Editing a minibinder against a xylose isomerase-like TIM barrel protein

The target is a xylose isomerase-like TIM barrel domain-containing protein from Streptomycetaceae.

Target sequence: MSTLREGGRARQRRDDRTPAARRPAIRFGGIGDEAAPDLAGQIDALEQLGWRELELRTVDGVWVADLHTRQVRSIATTLKRHGIRVSGLASRIGNWASDITGDPTADVLEFHRLAVRAELLGTDRIRIMSYPNATGLPAAEWRRLALERMHGFAIGAEHGNQVVLHENCAGWGGSSIENTLDLMTSVDNPGLRLLHDTGNGVPYGYDGFELLRRSVEYVDHVHIKDAVGDGERTRYVLPGTGDARLAESLRLLTARGWRGGWSLEPHLATRPHEGLAADGRSENGSESGFVAAGRALTALVEREVLPHSPGWRLVPGGLAWEAPTPRQAEPADASADAAVGVASGAH

Starting binder: SSSDKYKAVIIKIEEGRYDVYIIERGEPSDPENAVETFRDVYLQILRDSEGKLRLVGVFLEVDDVEFDLIVTFDDEGNYTTEVEEV

This is the structural model for those sequences.
Amino acid sequence: MSTLREGGRARQRRDDRTPAARRPAIRFGGIGDEAAPDLAGQIDALEQLGWRELELRTVDGVWVADLHTRQVRSIATTLKRHGIRVSGLASRIGNWASDITGDPTADVLEFHRLAVRAELLGTDRIRIMSYPNATGLPAAEWRRLALERMHGFAIGAEHGNQVVLHENCAGWGGSSIENTLDLMTSVDNPGLRLLHDTGNGVPYGYDGFELLRRSVEYVDHVHIKDAVGDGERTRYVLPGTGDARLAESLRLLTARGWRGGWSLEPHLATRPHEGLAADGRSENGSESGFVAAGRALTALVEREVLPHSPGWRLVPGGLAWEAPTPRQAEPADASADAAVGVASGAH
Amino acid sequence: SSSDKYKAVIIKIEEGRYDVYIIERGEPSDPENAVETFRDVYLQILRDSEGKLRLVGVFLEVDDVEFDLIVTFDDEGNYTTEVEEV
Repeated sequence: MSTLREGGRARQRRDDRTPAARRPAIRFGGIGDEAAPDLAGQIDALEQLGWRELELRTVDGVWVADLHTRQVRSIATTLKRHGIRVSGLASRIGNWASDITGDPTADVLEFHRLAVRAELLGTDRIRIMSYPNATGLPAAEWRRLALERMHGFAIGAEHGNQVVLHENCAGWGGSSIENTLDLMTSVDNPGLRLLHDTGNGVPYGYDGFELLRRSVEYVDHVHIKDAVGDGERTRYVLPGTGDARLAESLRLLTARGWRGGWSLEPHLATRPHEGLAADGRSENGSESGFVAAGRALTALVEREVLPHSPGWRLVPGGLAWEAPTPRQAEPADASADAAVGVASGAH
Repeated sequence: SSSDKYKAVIIKIEEGRYDVYIIERGEPSDPENAVETFRDVYLQILRDSEGKLRLVGVFLEVDDVEFDLIVTFDDEGNYTTEVEEV
């Protein structure tokens, strides 16, 4: 009898015939529930920015893993009609509320639910974190348990032709630069890659630019966030107005020929997954804090990134790279910011 | 039954997708001997917080209705299944 599921699902790569006509080497997008709770509002925010990449976390306050597959298919149809691609799915796996000593079953179920939804939505990317030390274990035991779980998800993702993206936030890998590198070198599996959040070094007490510089070869996706302060006094701000060394991080990506997605996560709107009130609404009153942050990102890139990034230019929805003509592409200070070649980013 | 003990035979269909056949120990590991079958499952094997072996995953049925699957084996090889529509 058939070895395939009823319902006709076969594993597929993303459909190359998708009508997203322009695929910049670096694609701007965002975590849409930062702009609005409903799908239509998330799409509207992206369209106001001319962007075509959506990172799904919640729709109408419901995590993607908890949406019925019928709803997910409807979302997929709607996104296709708007020419919007899904860059990845957010999860609760290993996040700040996780208990590393607890039963792993719920997180494994969430992973497999998201694997199903990733196929339906045309993405192979699932964001995870690496489990906080909720019970105060000795550091060596916390490490052992966290790496064991992360290795399991990496293997599961690899076997399913997917990638789990570890975000520097809570958990073993989010607690320091050294622990992030330890995670990547110890697990050492193509099913585990990094999602670099440009702003999370501020609340967690490390230099986000230095994390990126030391880990860029592992990075397949980027969250754009800027912040001031430290620890519990952190305040999130428009891209380019904070202390996260955002411009330097973006210049590093262009200088390395990095390719992939930059998802805006400004924390300037309502954060339904954390229950926090919105702030940073645009004074225009007709656009969300998300849209204002997206315009700030574009302005930052034009003013502070592109002048140091030969061969890169702003296009609708992101940055395109075009090999410069030799000797015409080498400005006087190119030795500090040399951009050569194309690096493999997100695959 | 004459045996209260079971085994799981897991056959890879493609990367990340498996058929699961629950078969009485002592029977050949042939799908025809399965007392319970789950097809085309996104599946992972783990131990729960009590140390029990589990097969954990999801599968789709007609019209893409999704079900959670949890198969738990006790220390004696008996098993339970939990199947829940998502």

Every structure and outcome here comes from a computer prediction of the complex, not from an experiment.

1. Problem: Binder L43, in a loop, grazes target H112, and binder F59, on strand 5, grazes target R5. What does L43->W/F59->H do?
Solution: The pair is predicted to be severely damaging, leaving no reliable placement on the target. Both old residues make little contact, so disturbed packing within the binder is plausible, but neither edit can be singled out.

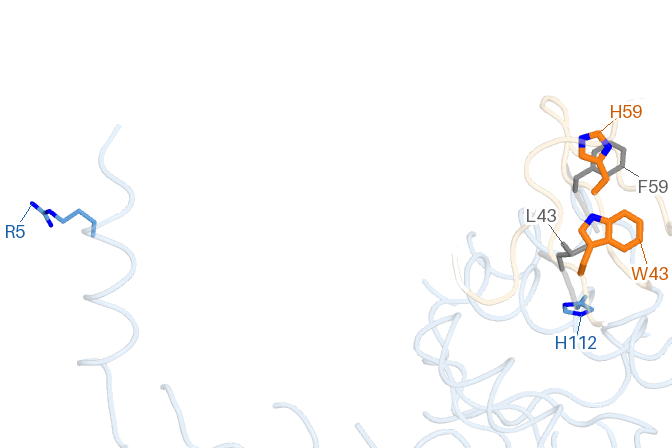
L43->W/F59->H near target R5 and H112, with old side chains gray, new ones orange and target residues blue. The close-ups each come from a single predicted structure, whose polar contacts are dashed; the text follows the consensus of the predictions, so the two can differ.

2. Problem: Binder V86, ending strand 7, rests against target R113 and hydrogen-bonds through its backbone to target H68. What does V86->I do?
Solution: It is predicted to be tolerated, and the baseline stays. Isoleucine keeps the R113 contact without the hydrogen bond, suggesting that this bond matters little.

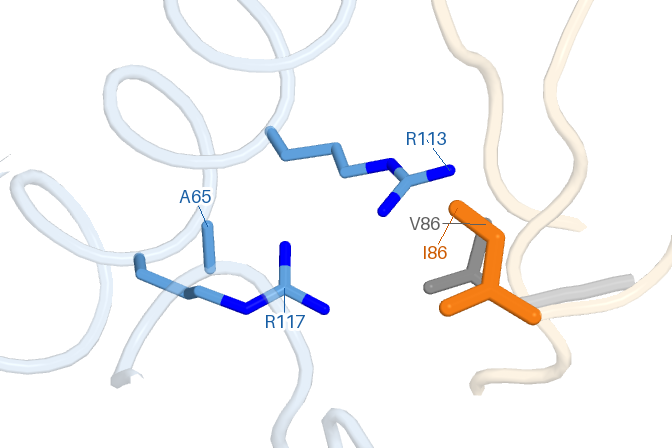
V86->I with target A65, R113 and R117.

3. Problem: Binder L43 and F59 lightly brush target H112 and R5, respectively. What about L43->V/F59->Y?
Solution: This pair is expected to hurt badly, and no dependable complex emerges. As in step 1, a more polar ring replaces F59 and may unsettle the binder's core, though the edit at 43 could also be responsible.

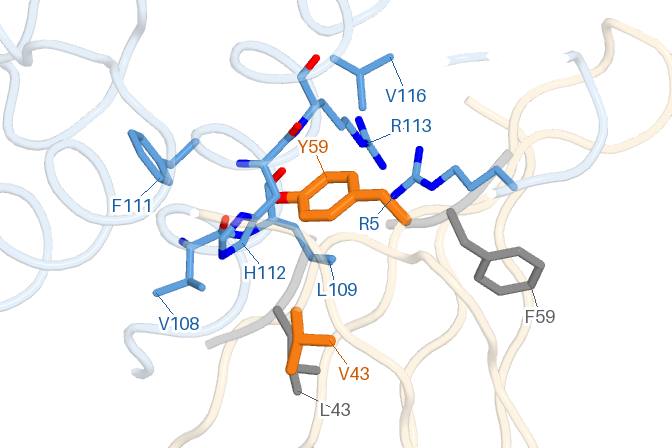
L43->V/F59->Y laid onto the earlier design's pose, with target R5, V108, H112 and V116.

4. Problem: Binder R17, on strand 2, forms a salt bridge with target E119 but lies near the positive target R5. How does R17->A fare?
Solution: Little change is expected, and the edit is not kept. Alanine makes no lasting contact, and hydrogen bonds from binder G16 to target H159 and binder Y42 to target E119 disappear. Relief of repulsion may offset the losses.

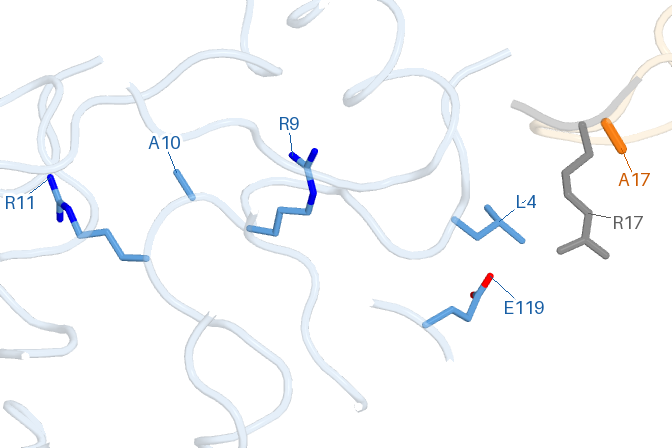
R17->A with target L4, R9, R11 and E119.

5. Problem: Binder L46, on strand 4, lies against target P104 and V108, while binder E61, on strand 5, has no regular partner. What does L46->V/E61->D do?
Solution: The pair is expected to help and becomes the baseline. V46 keeps the V108 contact, D61 stays unengaged, and binder Q44 gains hydrogen bonds to target H112 and the backbone of target G152. The smaller, strand-favoring valine may let the sheet settle better, but the two edits are not tested separately.

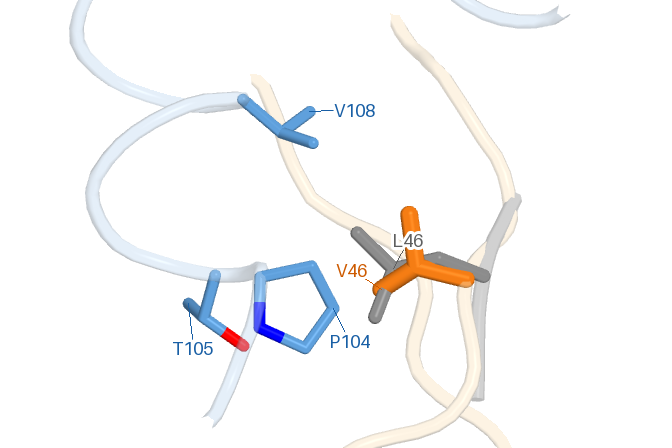
L46->V with target P104, T105 and V108.

6. Problem: Binder R54, on strand 5, makes a salt bridge with target D103 and a hydrogen bond to target T105. What follows from R54->Q?
Solution: It is predicted to be damaging. Glutamine keeps the hydrogen bond but not the salt bridge, the binder shifts, and its Q44 leaves target V108. Arginine's reach or charge probably helps position this edge.

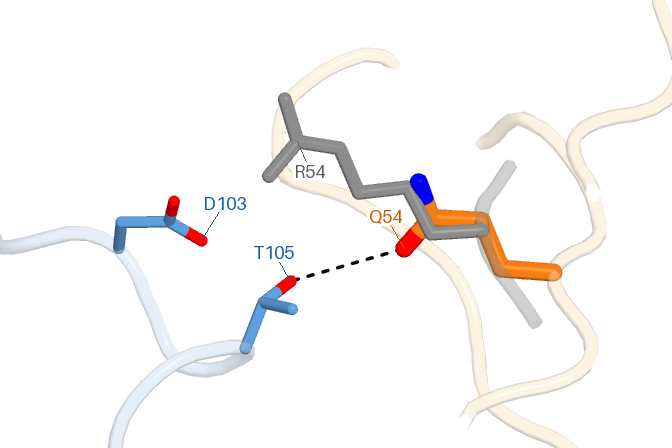
R54->Q with target D103 and T105.

7. Problem: Binder V56, on strand 5, nestles against target T105, V108 and L109. How does V56->Y fare?
Solution: Severe damage is predicted, with no trustworthy binding arrangement. Tyrosine is probably too large for a spot so close to the target helix.

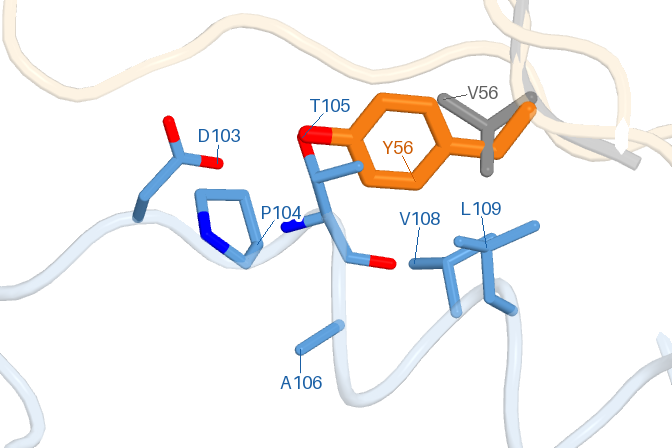
V56->Y laid onto the earlier design's pose, with target T105, V108 and L109.

8. Problem: Binder T37, on strand 3, has no consistent contact with the target. What does T37->L do?
Solution: It is expected to hurt. Leucine finds no partner either, yet the binder shifts. The contacts do not explain this result.

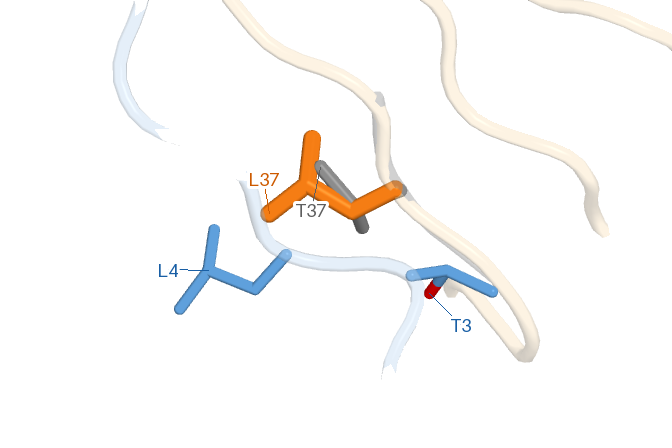
T37->L with target T3 and L4, the old binder laid onto the new pose.

9. Problem: Binder V62 sits in a loop without lasting target contact. What about V62->F?
Solution: The edit is predicted to be damaging. The ring gains no stable contact, so any cause is presumably indirect.

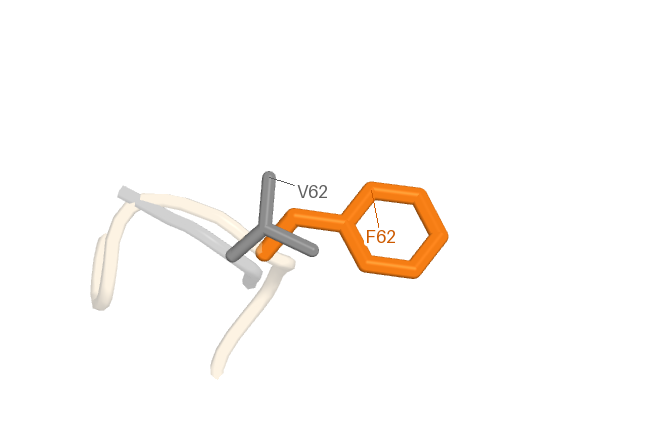
V62->F, with no target residue near enough to draw.

10. Problem: Binder Q44, on strand 4, touches target V108 and H112 and hydrogen-bonds to H112 and the target's G152 backbone. What does Q44->H do?
Solution: It is expected to hurt. Histidine keeps these contacts and adds target F111, while binder V46 trades target V108 for P104. The rigid ring may displace neighboring packing, so an extra contact need not mean a better fit.

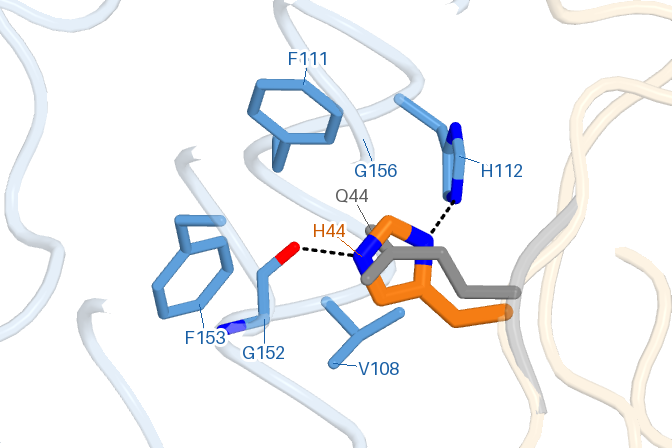
Q44->H with target V108, F111, H112 and G152.

11. Problem: Binder G16, in a loop, shares a backbone hydrogen bond with target H159, and binder V46 touches target V108. How does G16->A/V46->G fare?
Solution: The pair is predicted to be highly damaging, and the binder cannot be reliably placed. Glycine at 46 removes a hydrophobic side chain and may loosen the strand, while alanine may strain the loop. Either could be the cause.

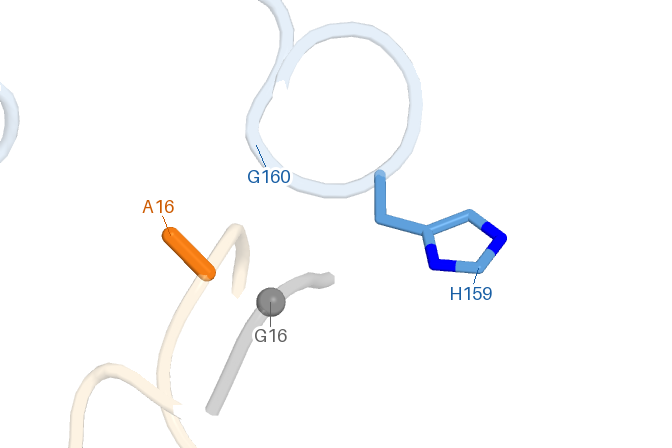
G16->A with target H159 and G160.

12. Problem: Binder L43 still only skims target H112. What does L43->I do alone?
Solution: It is predicted to be advantageous and joins the baseline. I43 also just skims H112, but binder V46 gains target P104, and binder S49 gains a hydrogen bond to target D103. Keeping leucine's size with different branching may adjust the adjoining strand.

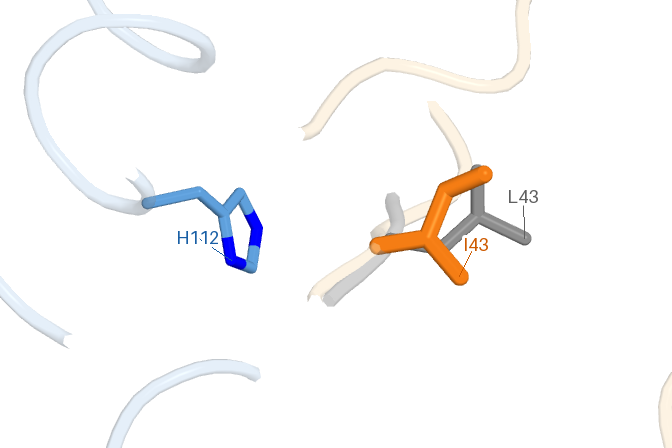
L43->I with target H112.

13. Problem: Binder I70, on strand 6, leans on target T105. What follows from I70->A?
Solution: It is expected to hurt greatly. Alanine loses the contact, and hydrogen bonds from binder Q44 to target G152 and binder S49 to target D103 vanish too. Isoleucine's bulk likely supports the wider interface.

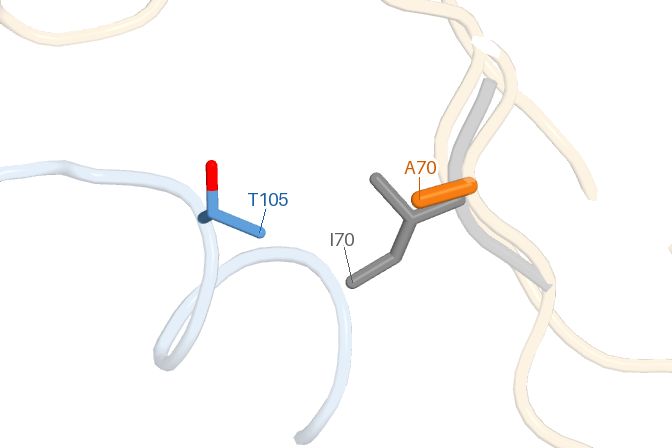
I70->A with target T105.

14. Problem: Binder E36, on strand 3, makes no persistent target contact. What does E36->V do?
Solution: It is expected to help greatly and enters the baseline. V36 remains unengaged, but binder Y42 moves from target V116 to H159, binder V58 picks up V116, and binder R54 settles against target T105. Binder E15 and G16 lose contacts with target N161 and H159, respectively. Valine's preference for strands may steady the sheet, though no direct contact explains the gain.

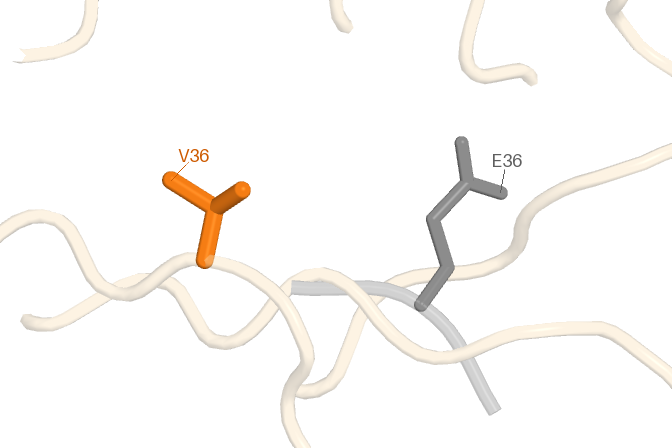
E36->V, the old binder laid onto the new pose, with no target residue near enough to draw.

15. Problem: Binder R54 now rests on target T105. How does R54->A fare?
Solution: It is predicted to be very damaging. Alanine loses the contact and the binder shifts, regaining contacts at its residues 15 to 17 while its Y42 leaves target H159 and its V46 leaves target P104. Together with step 6, this suggests that arginine's length matters even without a stable salt bridge.

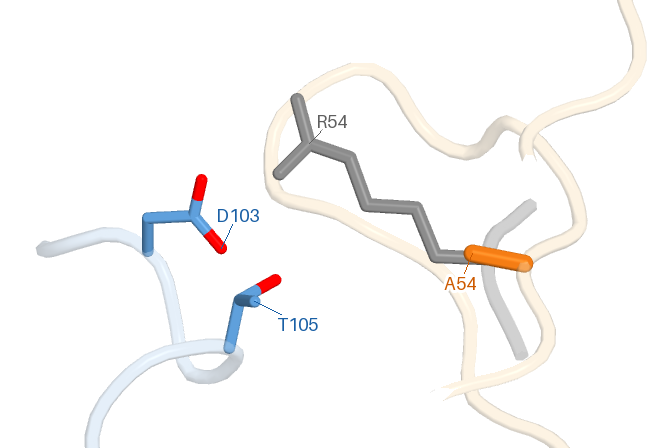
R54->A with target D103 and T105.

The best design carries E36->V/L43->I/L46->V/E61->D and is predicted to be far better than the start, with a confidently modelled interface.

Final binder: SSSDKYKAVIIKIEEGRYDVYIIERGEPSDPENAVVTFRDVYIQIVRDSEGKLRLVGVFLDVDDVEFDLIVTFDDEGNYTTEVEEV

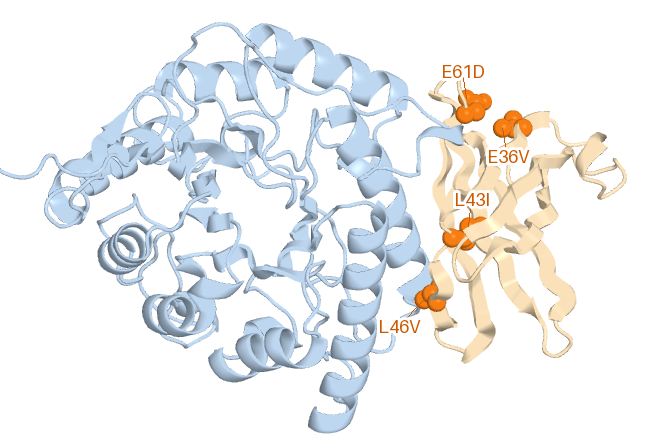
The final complex, target pale blue and binder pale orange, with side chains that differ from the start as orange spheres.

The predictions favor a binder sheet laid across the target helix running from P104 to L120. Compact hydrophobic side chains at binder V46, V56 and V58 meet target P104, V108, L109, H112 and V116. Larger ones flank them: binder I70 on target T105, and binder L60 on target V116 and L120. Glutamine is favored over histidine at binder 44, bonding to target H112 and G152, and a long arginine is favored at binder 54. In the final model, binder Y42 covers target H112, G156 and H159, and the acidic binder residues D64, E66 and D68 meet the positive patch of target R73, R113 and R117, although no step tests these four binder residues, V58 or L60.

Away from the main contacts, the predictions favor valine at binder 36 and isoleucine at 43. They disfavor a bulky ring at binder 56 or 62, leucine at 37, and shortening 54 or 70, as well as the paired edits that make F59 more polar or combine G16->A with V46->G.